The starting design is a 74-residue minibinder that lays four strands and nearby loops against a RimJ/RimL family protein N-acetyltransferase from Streptomycetaceae.

Target sequence (possibly one domain of the protein): MNDVDNVALRPVAEDDLPVLNGMLGSAEVRAPFQWFGWSDPGRMARGFAENGLLGPENSMLMVVSGAETLGFVSWRKIDVAGTYFWNMGIMLLPAARGRGVGTRAQQLLVRYLFAHTPVVRIEADTDKDNIAEQRALEKAGFTQEGLMRSVVFRDGQWRDAYLYGIVRDDLK

Starting binder sequence: MLTEEDAEKLKRIAEEAGKKYPNYNVNVLRMKDDDGRPLIKAVLRVKDEEGEIVRVIEFQLYEDGELKVEVRDF

Here is the predicted structure of the unmutated complex.
Amino acid sequence: MNDVDNVALRPVAEDDLPVLNGMLGSAEVRAPFQWFGWSDPGRMARGFAENGLLGPENSMLMVVSGAETLGFVSWRKIDVAGTYFWNMGIMLLPAARGRGVGTRAQQLLVRYLFAHTPVVRIEADTDKDNIAEQRALEKAGFTQEGLMRSVVFRDGQWRDAYLYGIVRDDLK
Amino acid sequence: MLTEEDAEKLKRIAEEAGKKYPNYNVNVLRMKDDDGRPLIKAVLRVKDEEGEIVRVIEFQLYEDGELKVEVRDF
């Protein structure tokens, strides 16, 4: 079935804030690769009030299918040599995983960012052991560019991650 | 030593392999594997009629001439 045909990105609405806070504060939702401990539980509401969580340095969009919330994608600015590129991320609710949603959401975000910002490069990184995200990035057109050693501290240990990149010409 | 000539040759090998598919692209990069060994990687992406990636073939050329080929189907 074409379950992923209905996957879409949209701006965060005020009514999404409880779901976002629930996801970000939940070890169960963020496990096994994205739980780094508790953080400021008011941060999303303040960011939303400031700029709708669409800013020059950090942004996010909801991943939805109709009325169903599936998770969110995000991107942050990486400054290099007087220019910049984006680093993007994704977090799906457990029920949305394993259904091709991650691939589709990341394809949509890449298309959006290349259409609406002047960057030539978007990158993403994921835990060396996160096979599902690695496959989703590959299917979305990213290339694995290398191993970043000891780049994330999680559950008492420094963890390795793979760096993935996509450049504008890769889409031709 | 991995040269620009090596990268061009590997790119041509990947392009030739891709020609049997109606929709594909190839990109090439220099990198190191998990053990720090230098290599040139050519990535052949096979796409269906709708532009979705259905196969990735990676050609990895090492300094000693070793060539590894990995295929992933989606």
């Amino acid at each position: 079935m074409n379950d992923v045909d209905n996957v879409a990105l949209r701006p965060v609405a005020e009514d999404d804030l409880p779901v976002l806070n629930g996801m970000l504060g939940s070890a169960e939702v963020r496990a096994p690769f994205q739980w780094f401990g508790w953080s400021d539980p008011g941060r999303m509401a303040r960011g939303f009030a400031e700029n709708g969580l669409l800013g020059p340095e950090n942004s996010m969009l909801m991943v939805v299918s109709g009325a169903e919330t599936l998770g969110f994608v995000s991107w942050r600015k990486i400054d290099v040599a007087g220019t910049y590129f984006w680093n993007m991320g994704i977090m799906l609710l457990p029920a949305a995983r394993g259904r091709g949603v991650g691939t589709r959401a990341q394809q949509l975000l890449v298309r959006y960012l290349f259409a609406h910002t002047p960057v030539v490069r978007i990158e993403a990184d994921t835990d060396k052991d996160n096979i599902a995200e690695q496959r989703a990035l590959e299917k979305a057109g990213f290339t694995q560019e290398g191993l970043m050693r000891s780049v994330v501290f999680r559950d008492g240990q420094w963890r390795d991650a793979y760096l993935y990149g996509i450049v504008r010409d890769d889409l031709k | 030593m991995l040269t620009e000539e090596d990268a061009e040759k590997l790119k041509r090998i990947a392009e030739e392999a891709g020609k049997k598919y109606p929709n594909y692209n190839v990109n090439v990069l220099r990198m190191k594997d998990d053990d720090g060994r230098p290599l040139i990687k050519a990535v052949l992406r096979v796409k269906d009629e709708e532009g979705e990636i259905v196969r990735v073939i990676e050609f990895q050329l090492y300094e000693d001439g070793e060539l590894k080929v990995e295929v992933r189907d989606f």

All structures and binding effects here are computed rather than measured, and may be mistaken.

Along the target's strands, binder L29 rests on T143 and E145, binder K41 hydrogen-bonds to the Q144 backbone, and binder R45 bonds to T143 and the nearby G141 backbone. The binder's loop residue D34 meets target L147 and Y162.

On a target helix carrying R135, E138 and K139 sit binder I53, R72 and F74, with binder E58 close by. Binder N25 hydrogen-bonds to the backbone of target D170, and binder E52 to target Q107. Each candidate makes substitutions in the running best, initially this design, and is compared with it.

## Candidate 1

Does N27Q/R72I weaken the interaction between the binder and the target?

Result: Yes, the predicted interaction weakens greatly.

Binder N27 only grazes target D170, whereas binder R72 lies against target R135 and E138 and forms a salt bridge with the latter. The variant cannot be placed confidently. Isoleucine's lack of charge is a plausible cause, though N27Q may contribute.

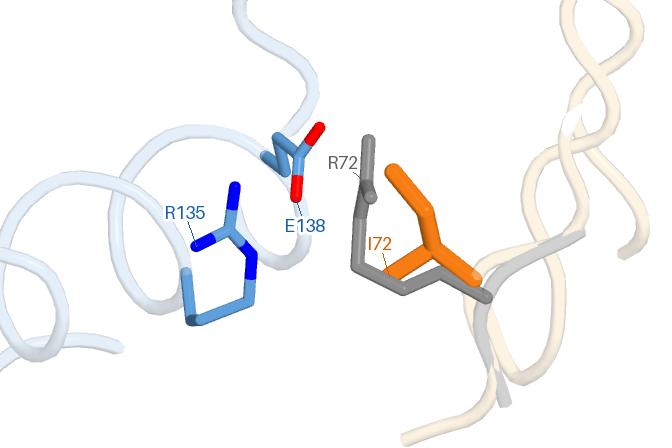
R72I overlaid on the earlier pose, with the old side chain gray, the new one orange and target R135 and E138 blue. Here and below, any dashes link polar atoms that lie close in one sampled model; the discussion ignores those that don't recur across predictions.

## Candidate 2

What does D34E/F74Y do to target engagement?

Result: Much weaker engagement is predicted.

Binder D34 hydrogen-bonds to target Y162, and binder F74 leans on target R135 and K139. Glutamate adds just a methylene and tyrosine a hydroxyl, yet no reliable binding position emerges, suggesting that at least one site needs a precise fit.

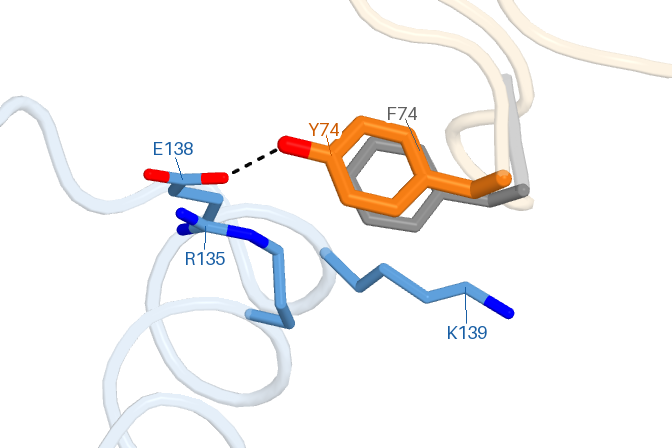
F74Y beside target R135, E138 and K139.

## Candidate 3

After N27I/F74L, does the binder attach better than before?

Result: No, it is predicted to attach far less well.

Leucine keeps position 74 hydrophobic but gives up the flat ring, which may suit the long side chains of target R135 and K139. Isoleucine meanwhile removes a polar group near target D170. The placement becomes uncertain, and the two effects cannot be separated.

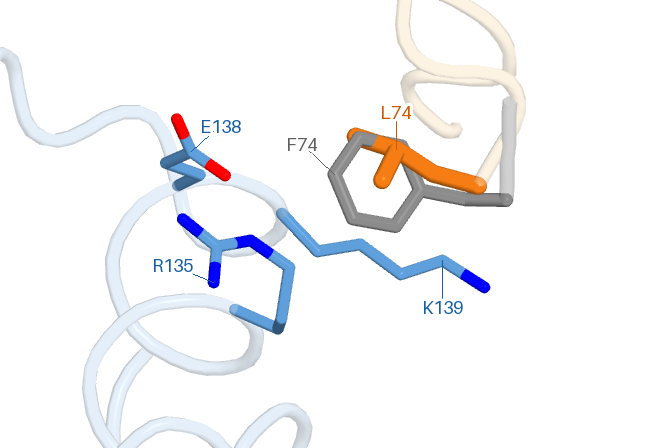
F74L overlaid on the earlier pose, near target R135, E138 and K139.

## Candidate 4

Would E52D/R72G make a stronger or a weaker candidate for binding?

Result: Far weaker, according to the prediction.

Aspartate shortens the side chain that reaches target Q107. Glycine removes the one that pairs with target E138, and also tends to destabilize strands. Either loss could explain why no convincing complex forms in the model.

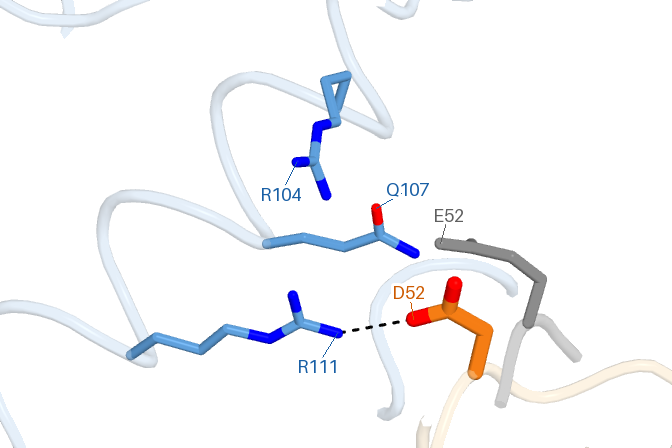
E52D with target R104, Q107 and R111.

## Candidate 5

Would R45W/I53R tighten or loosen the grip on the target?

Result: Loosen it sharply, in the model.

Binder R45 bonds to target G141 and T143, an arrangement that rigid tryptophan probably cannot copy. Binder I53 touches target K139, so arginine there would bring positive charges together. These remain inferences, because the variant has no dependable pose.

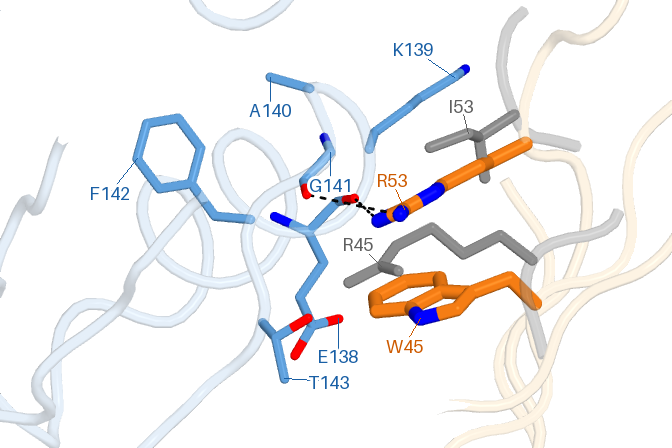
I53R and R45W along the target stretch from E138 to T143.

## Candidate 6

Does N27H/L29N weaken the interaction?

Result: Yes, the computed interaction is much weaker.

Both substitutions lie in the binder's first strand. Asparagine replaces the leucine covering target T143 and E145 with a polar group that is costlier to bury, while histidine puts a ring near target D170. The binder's position becomes unclear, perhaps through lost packing.

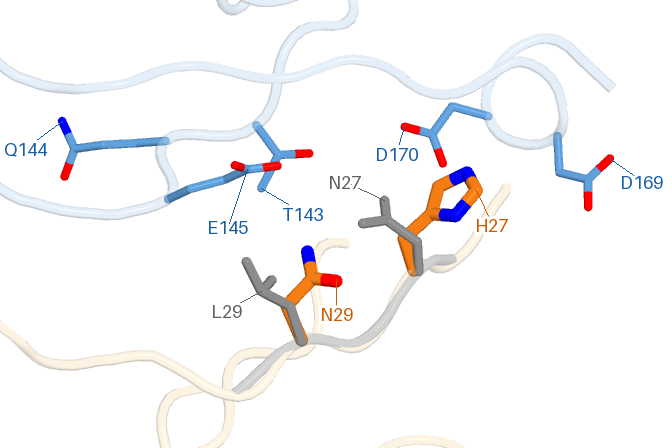
L29N and N27H overlaid on the earlier pose, near target T143, E145 and D170.

## Candidate 7

What follows from M31V/V43H for target engagement?

Result: Engagement is expected to fall steeply.

Binder M31 merely brushes target Q144, E145 and G146, and binder V43 skims target T143. Such light contacts do not explain why the variant lacks a trustworthy pose. Evidently, a marginal contact is no guarantee that a residue is free to change.

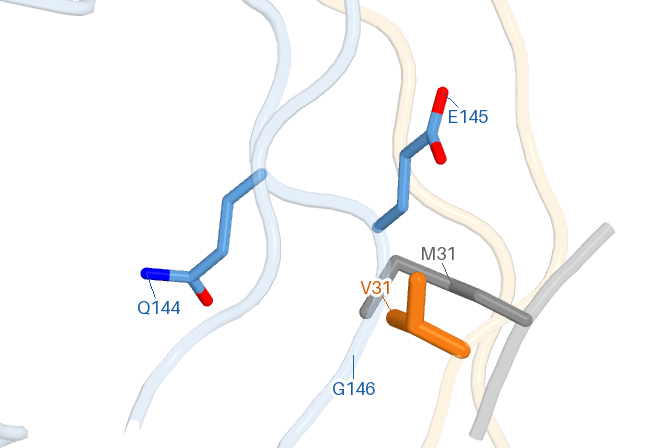
M31V next to target Q144, E145 and G146.

## Candidate 8

Can you say whether the binder attaches better after D34V/R72W?

Result: No, its modelled attachment is far poorer.

Valine cannot make aspartate's side-chain hydrogen bond to target Y162, and tryptophan cannot form a salt bridge with target E138. No clear binding arrangement remains, which suggests that hydrophobic surface does not compensate for these polar contacts.

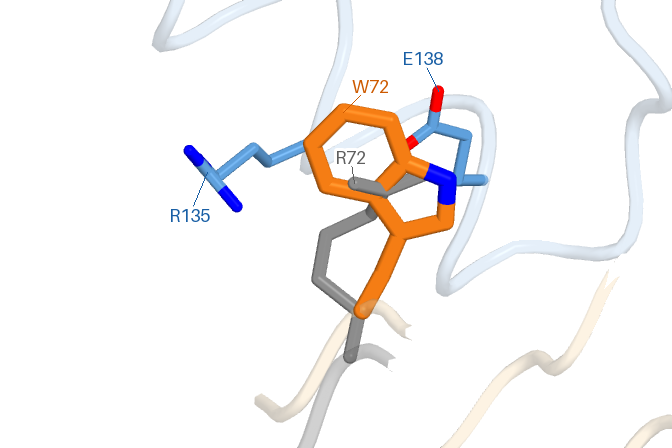
R72W beside target R135 and E138.

## Candidate 9

Is the N27Y/R72K variant a stronger or a weaker candidate?

Result: Much weaker, the prediction suggests.

Lysine retains a positive charge for target E138, yet the binder cannot be positioned reliably. Arginine's reach and flat end, which can stack against target R135 despite their like charges, may matter. The bulky tyrosine near target D170 could equally be responsible.

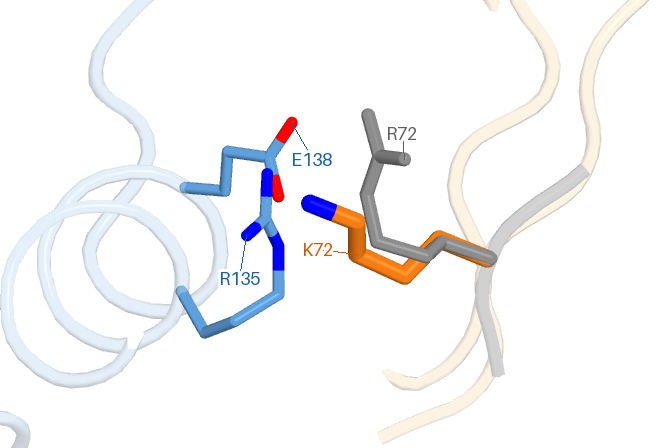
R72K overlaid on the earlier pose, with target R135 and E138.

## Candidate 10

Would M31F/E52D tighten or loosen the grip?

Result: Loosen it, as modelled.

Binder F31 settles onto target Q144, E145 and G146, which methionine only brushes, but the shorter D52 loses the hydrogen bond to target Q107. Elsewhere, binder D34 trades its packing against target L147 and Y162 for a salt bridge with K128, and binder F74 gains contact with target E138. The gains apparently fail to cover the losses.

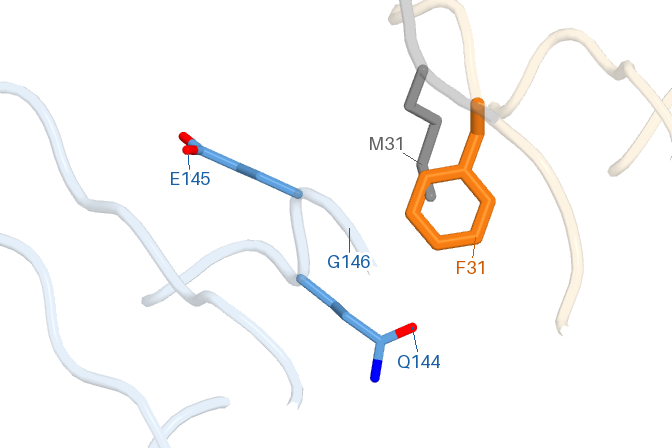
M31F against target Q144, E145 and G146.

## Candidate 11

Does L29M/E58D weaken the interaction?

Result: Yes, a large weakening is predicted.

Binder M29 keeps leucine's contact with target E145 but loses T143, so the branched shape may fit better. Binder D58, like the glutamate it replaces, stays near the negative target E138, leaving that likely repulsion unresolved. The starting design is still the running best.

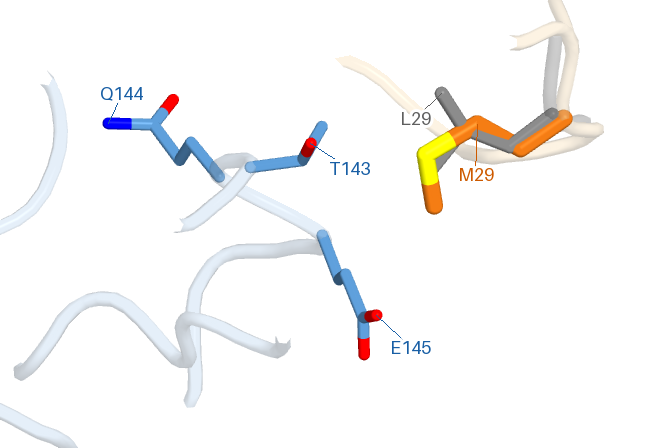
L29M beside target T143, Q144 and E145.

## Candidate 12

What is the consequence of R45K/V56L for target engagement?

Result: Stronger engagement is predicted, and this becomes the running best.

Binder K45 keeps the hydrogen bonds to target T143 and the G141 backbone, though not the packing against G141. In the third strand, L56 reaches target E138, whereas valine has no lasting contact. Binder N25 loses its bond to target D170, and binder R72 its packing against target E138, while keeping the salt bridge. Leucine's extra reach may help, but neither substitution is tested alone. Both carry forward.

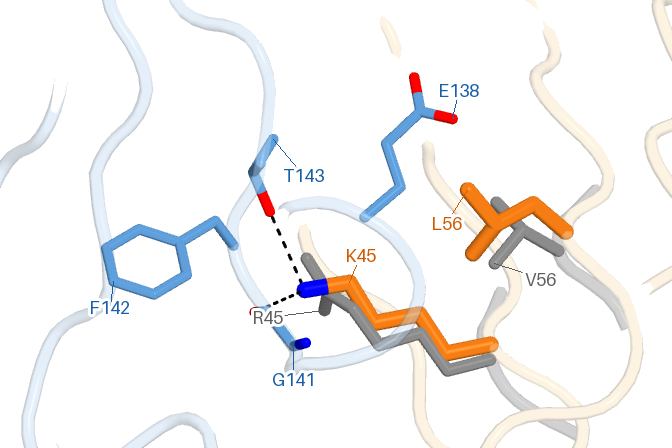
R45K and V56L with target E138, G141, F142 and T143.

## Candidate 13

After N27V/I53V, does the binder attach better than before?

Result: Yes, it is predicted to attach better, and both substitutions join the running best.

Binder N27, which by now hydrogen-bonds to target D170, becomes a valine that only skims T143 and D170. Binder V53 still rests on target K139 and adds a backbone-to-backbone hydrogen bond with it.

Around them, binder K45 gains a bond to the target's F142 backbone, binder E52 moves from target Q107 to T103 and K139, and binder E58 no longer sits close to target E138. The smaller V53 may let its strand seat more closely, although the credit belongs to the pair.

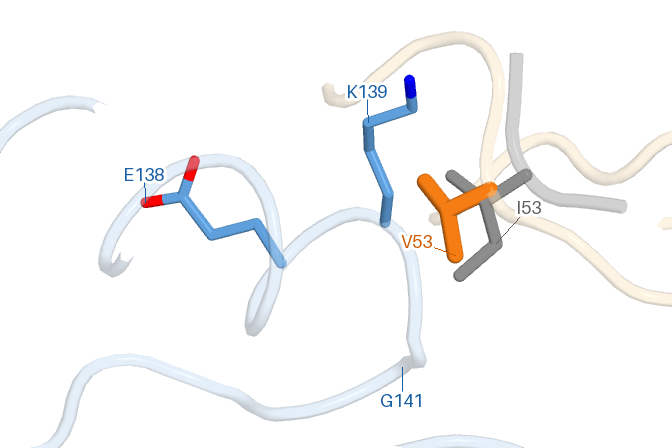
I53V near target E138, K139 and G141.

## Candidate 14

Would D34L/R72Y give a stronger or a weaker candidate for binding?

Result: A far weaker one, by prediction.

Leucine might pack against target L147, but its side chain cannot hydrogen-bond to Y162 as aspartate does. Tyrosine might stack on target R135, but lacks arginine's charge for E138. The complex becomes uncertain, again suggesting that packing alone is insufficient at one or both sites.

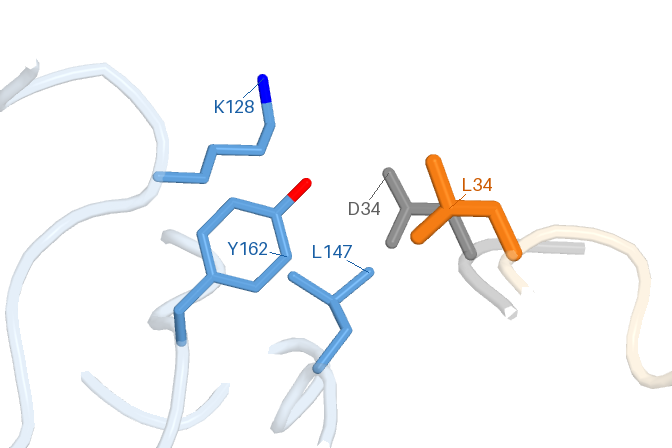
D34L with target K128, L147 and Y162.

## Candidate 15

Would E50D/E52D tighten or loosen the grip?

Result: Loosen it greatly, in the computed outcome.

In the running best, the backbone of binder E50 hydrogen-bonds to target R111, while binder E52 touches target T103 and forms a salt bridge with K139. Both substitutions keep the charge but shorten the side chain, and no firm placement survives. Reach or local backbone shape may therefore matter.

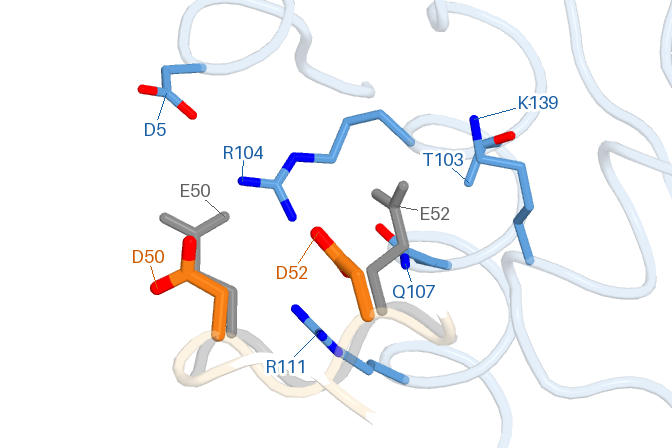
E52D and E50D overlaid on the earlier pose, near target T103, Q107, R111 and K139.

## Candidate 16

Does K47R/E50D weaken the interaction?

Result: Yes, the modelled interaction weakens severely.

The binder shifts on the target. Its R47 lacks lysine's faint contact with target D170, and its D50 loses the bond to target R111. Because that bond uses the binder's backbone, aspartate may act by reshaping the loop, though K47R is not ruled out.

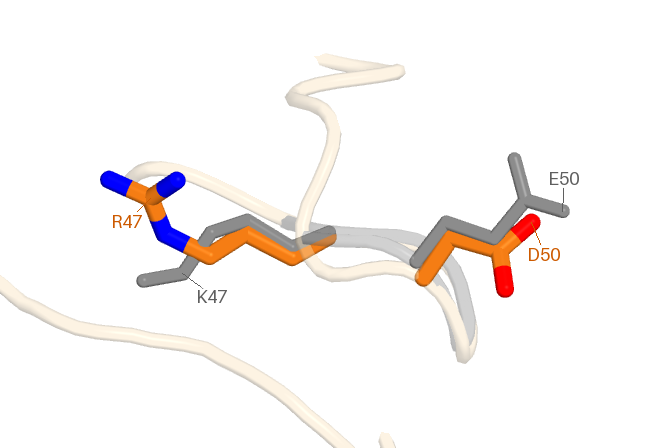
E50D and K47R, with the old binder overlaid on the new pose and no target residue close enough to draw.

## Candidate 17

How does L56K/R72K affect target engagement?

Result: Much weaker engagement is expected.

Binder L56 and R72 both contact target E138, through packing and a salt bridge respectively. Two lysines might seem to suit that acid, but the model finds no secure pose. They sacrifice leucine's hydrophobic branch and arginine's flat end, and may be repelled by target R135 and K139.

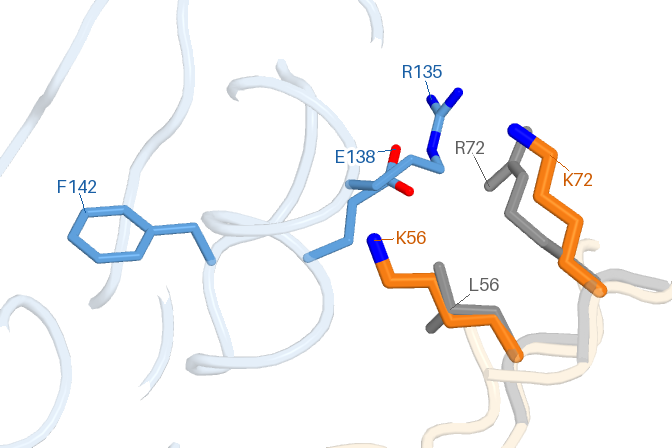
R72K and L56K overlaid on the earlier pose, beside target R135, E138 and F142.

## Candidate 18

Can you say whether K41Y/F74V makes the binder attach better?

Result: No, predicted attachment is far worse.

Binder K41 bonds to the backbone of target Q144, and binder F74 now spans target R135, E138 and K139. Tyrosine may not reproduce lysine's bonding geometry, and valine is probably too small to cover that helix face. The pose is too uncertain to reveal new contacts.

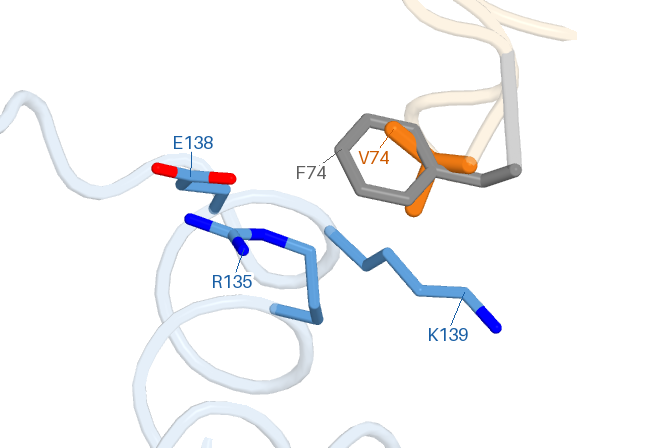
F74V overlaid on the earlier pose, with target R135, E138 and K139.

## The overall best

Candidate 13, carrying N27V/R45K/I53V/V56L, is the best design. It is predicted to bind far better than the start, with a confidently modelled interface.

Final binder sequence: MLTEEDAEKLKRIAEEAGKKYPNYNVVVLRMKDDDGRPLIKAVLKVKDEEGEVVRLIEFQLYEDGELKVEVRDF

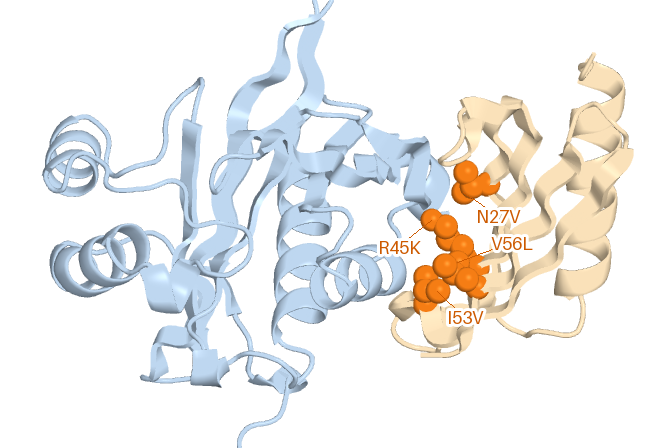
The final complex, with the target pale blue, the binder pale orange and the side chains that differ from the start as orange spheres.

## What this target wants

Substitutions always come in pairs here, so preferences at single positions are inferred. Against the target helix bearing R135, E138 and K139, the predictions favor a binder with arginine at 72 and glutamate at 52 for salt bridges, phenylalanine at 74 and leucine at 56 for packing, and a compact valine at 53, where the two backbones bond.

Along target G141 to E145, they favor lysines at binder 41 and 45 to donate hydrogen bonds to the backbone, with hydrophobic L29 and M31 alongside and valine accepted at 27. Binder D34 supplies a short acid for target Y162, binder N25 an amide for the backbone of target D170, and binder E50 a backbone bond to target R111.

The predictions argue against replacing binder D34, R72 or F74, even conservatively, shortening the glutamates at 50 and 52, putting positive charge at 53 or 56, or placing aromatic rings at 41 or 45. They favor modest changes in side-chain size that keep the central hydrogen bonds and the salt bridge to target E138 intact.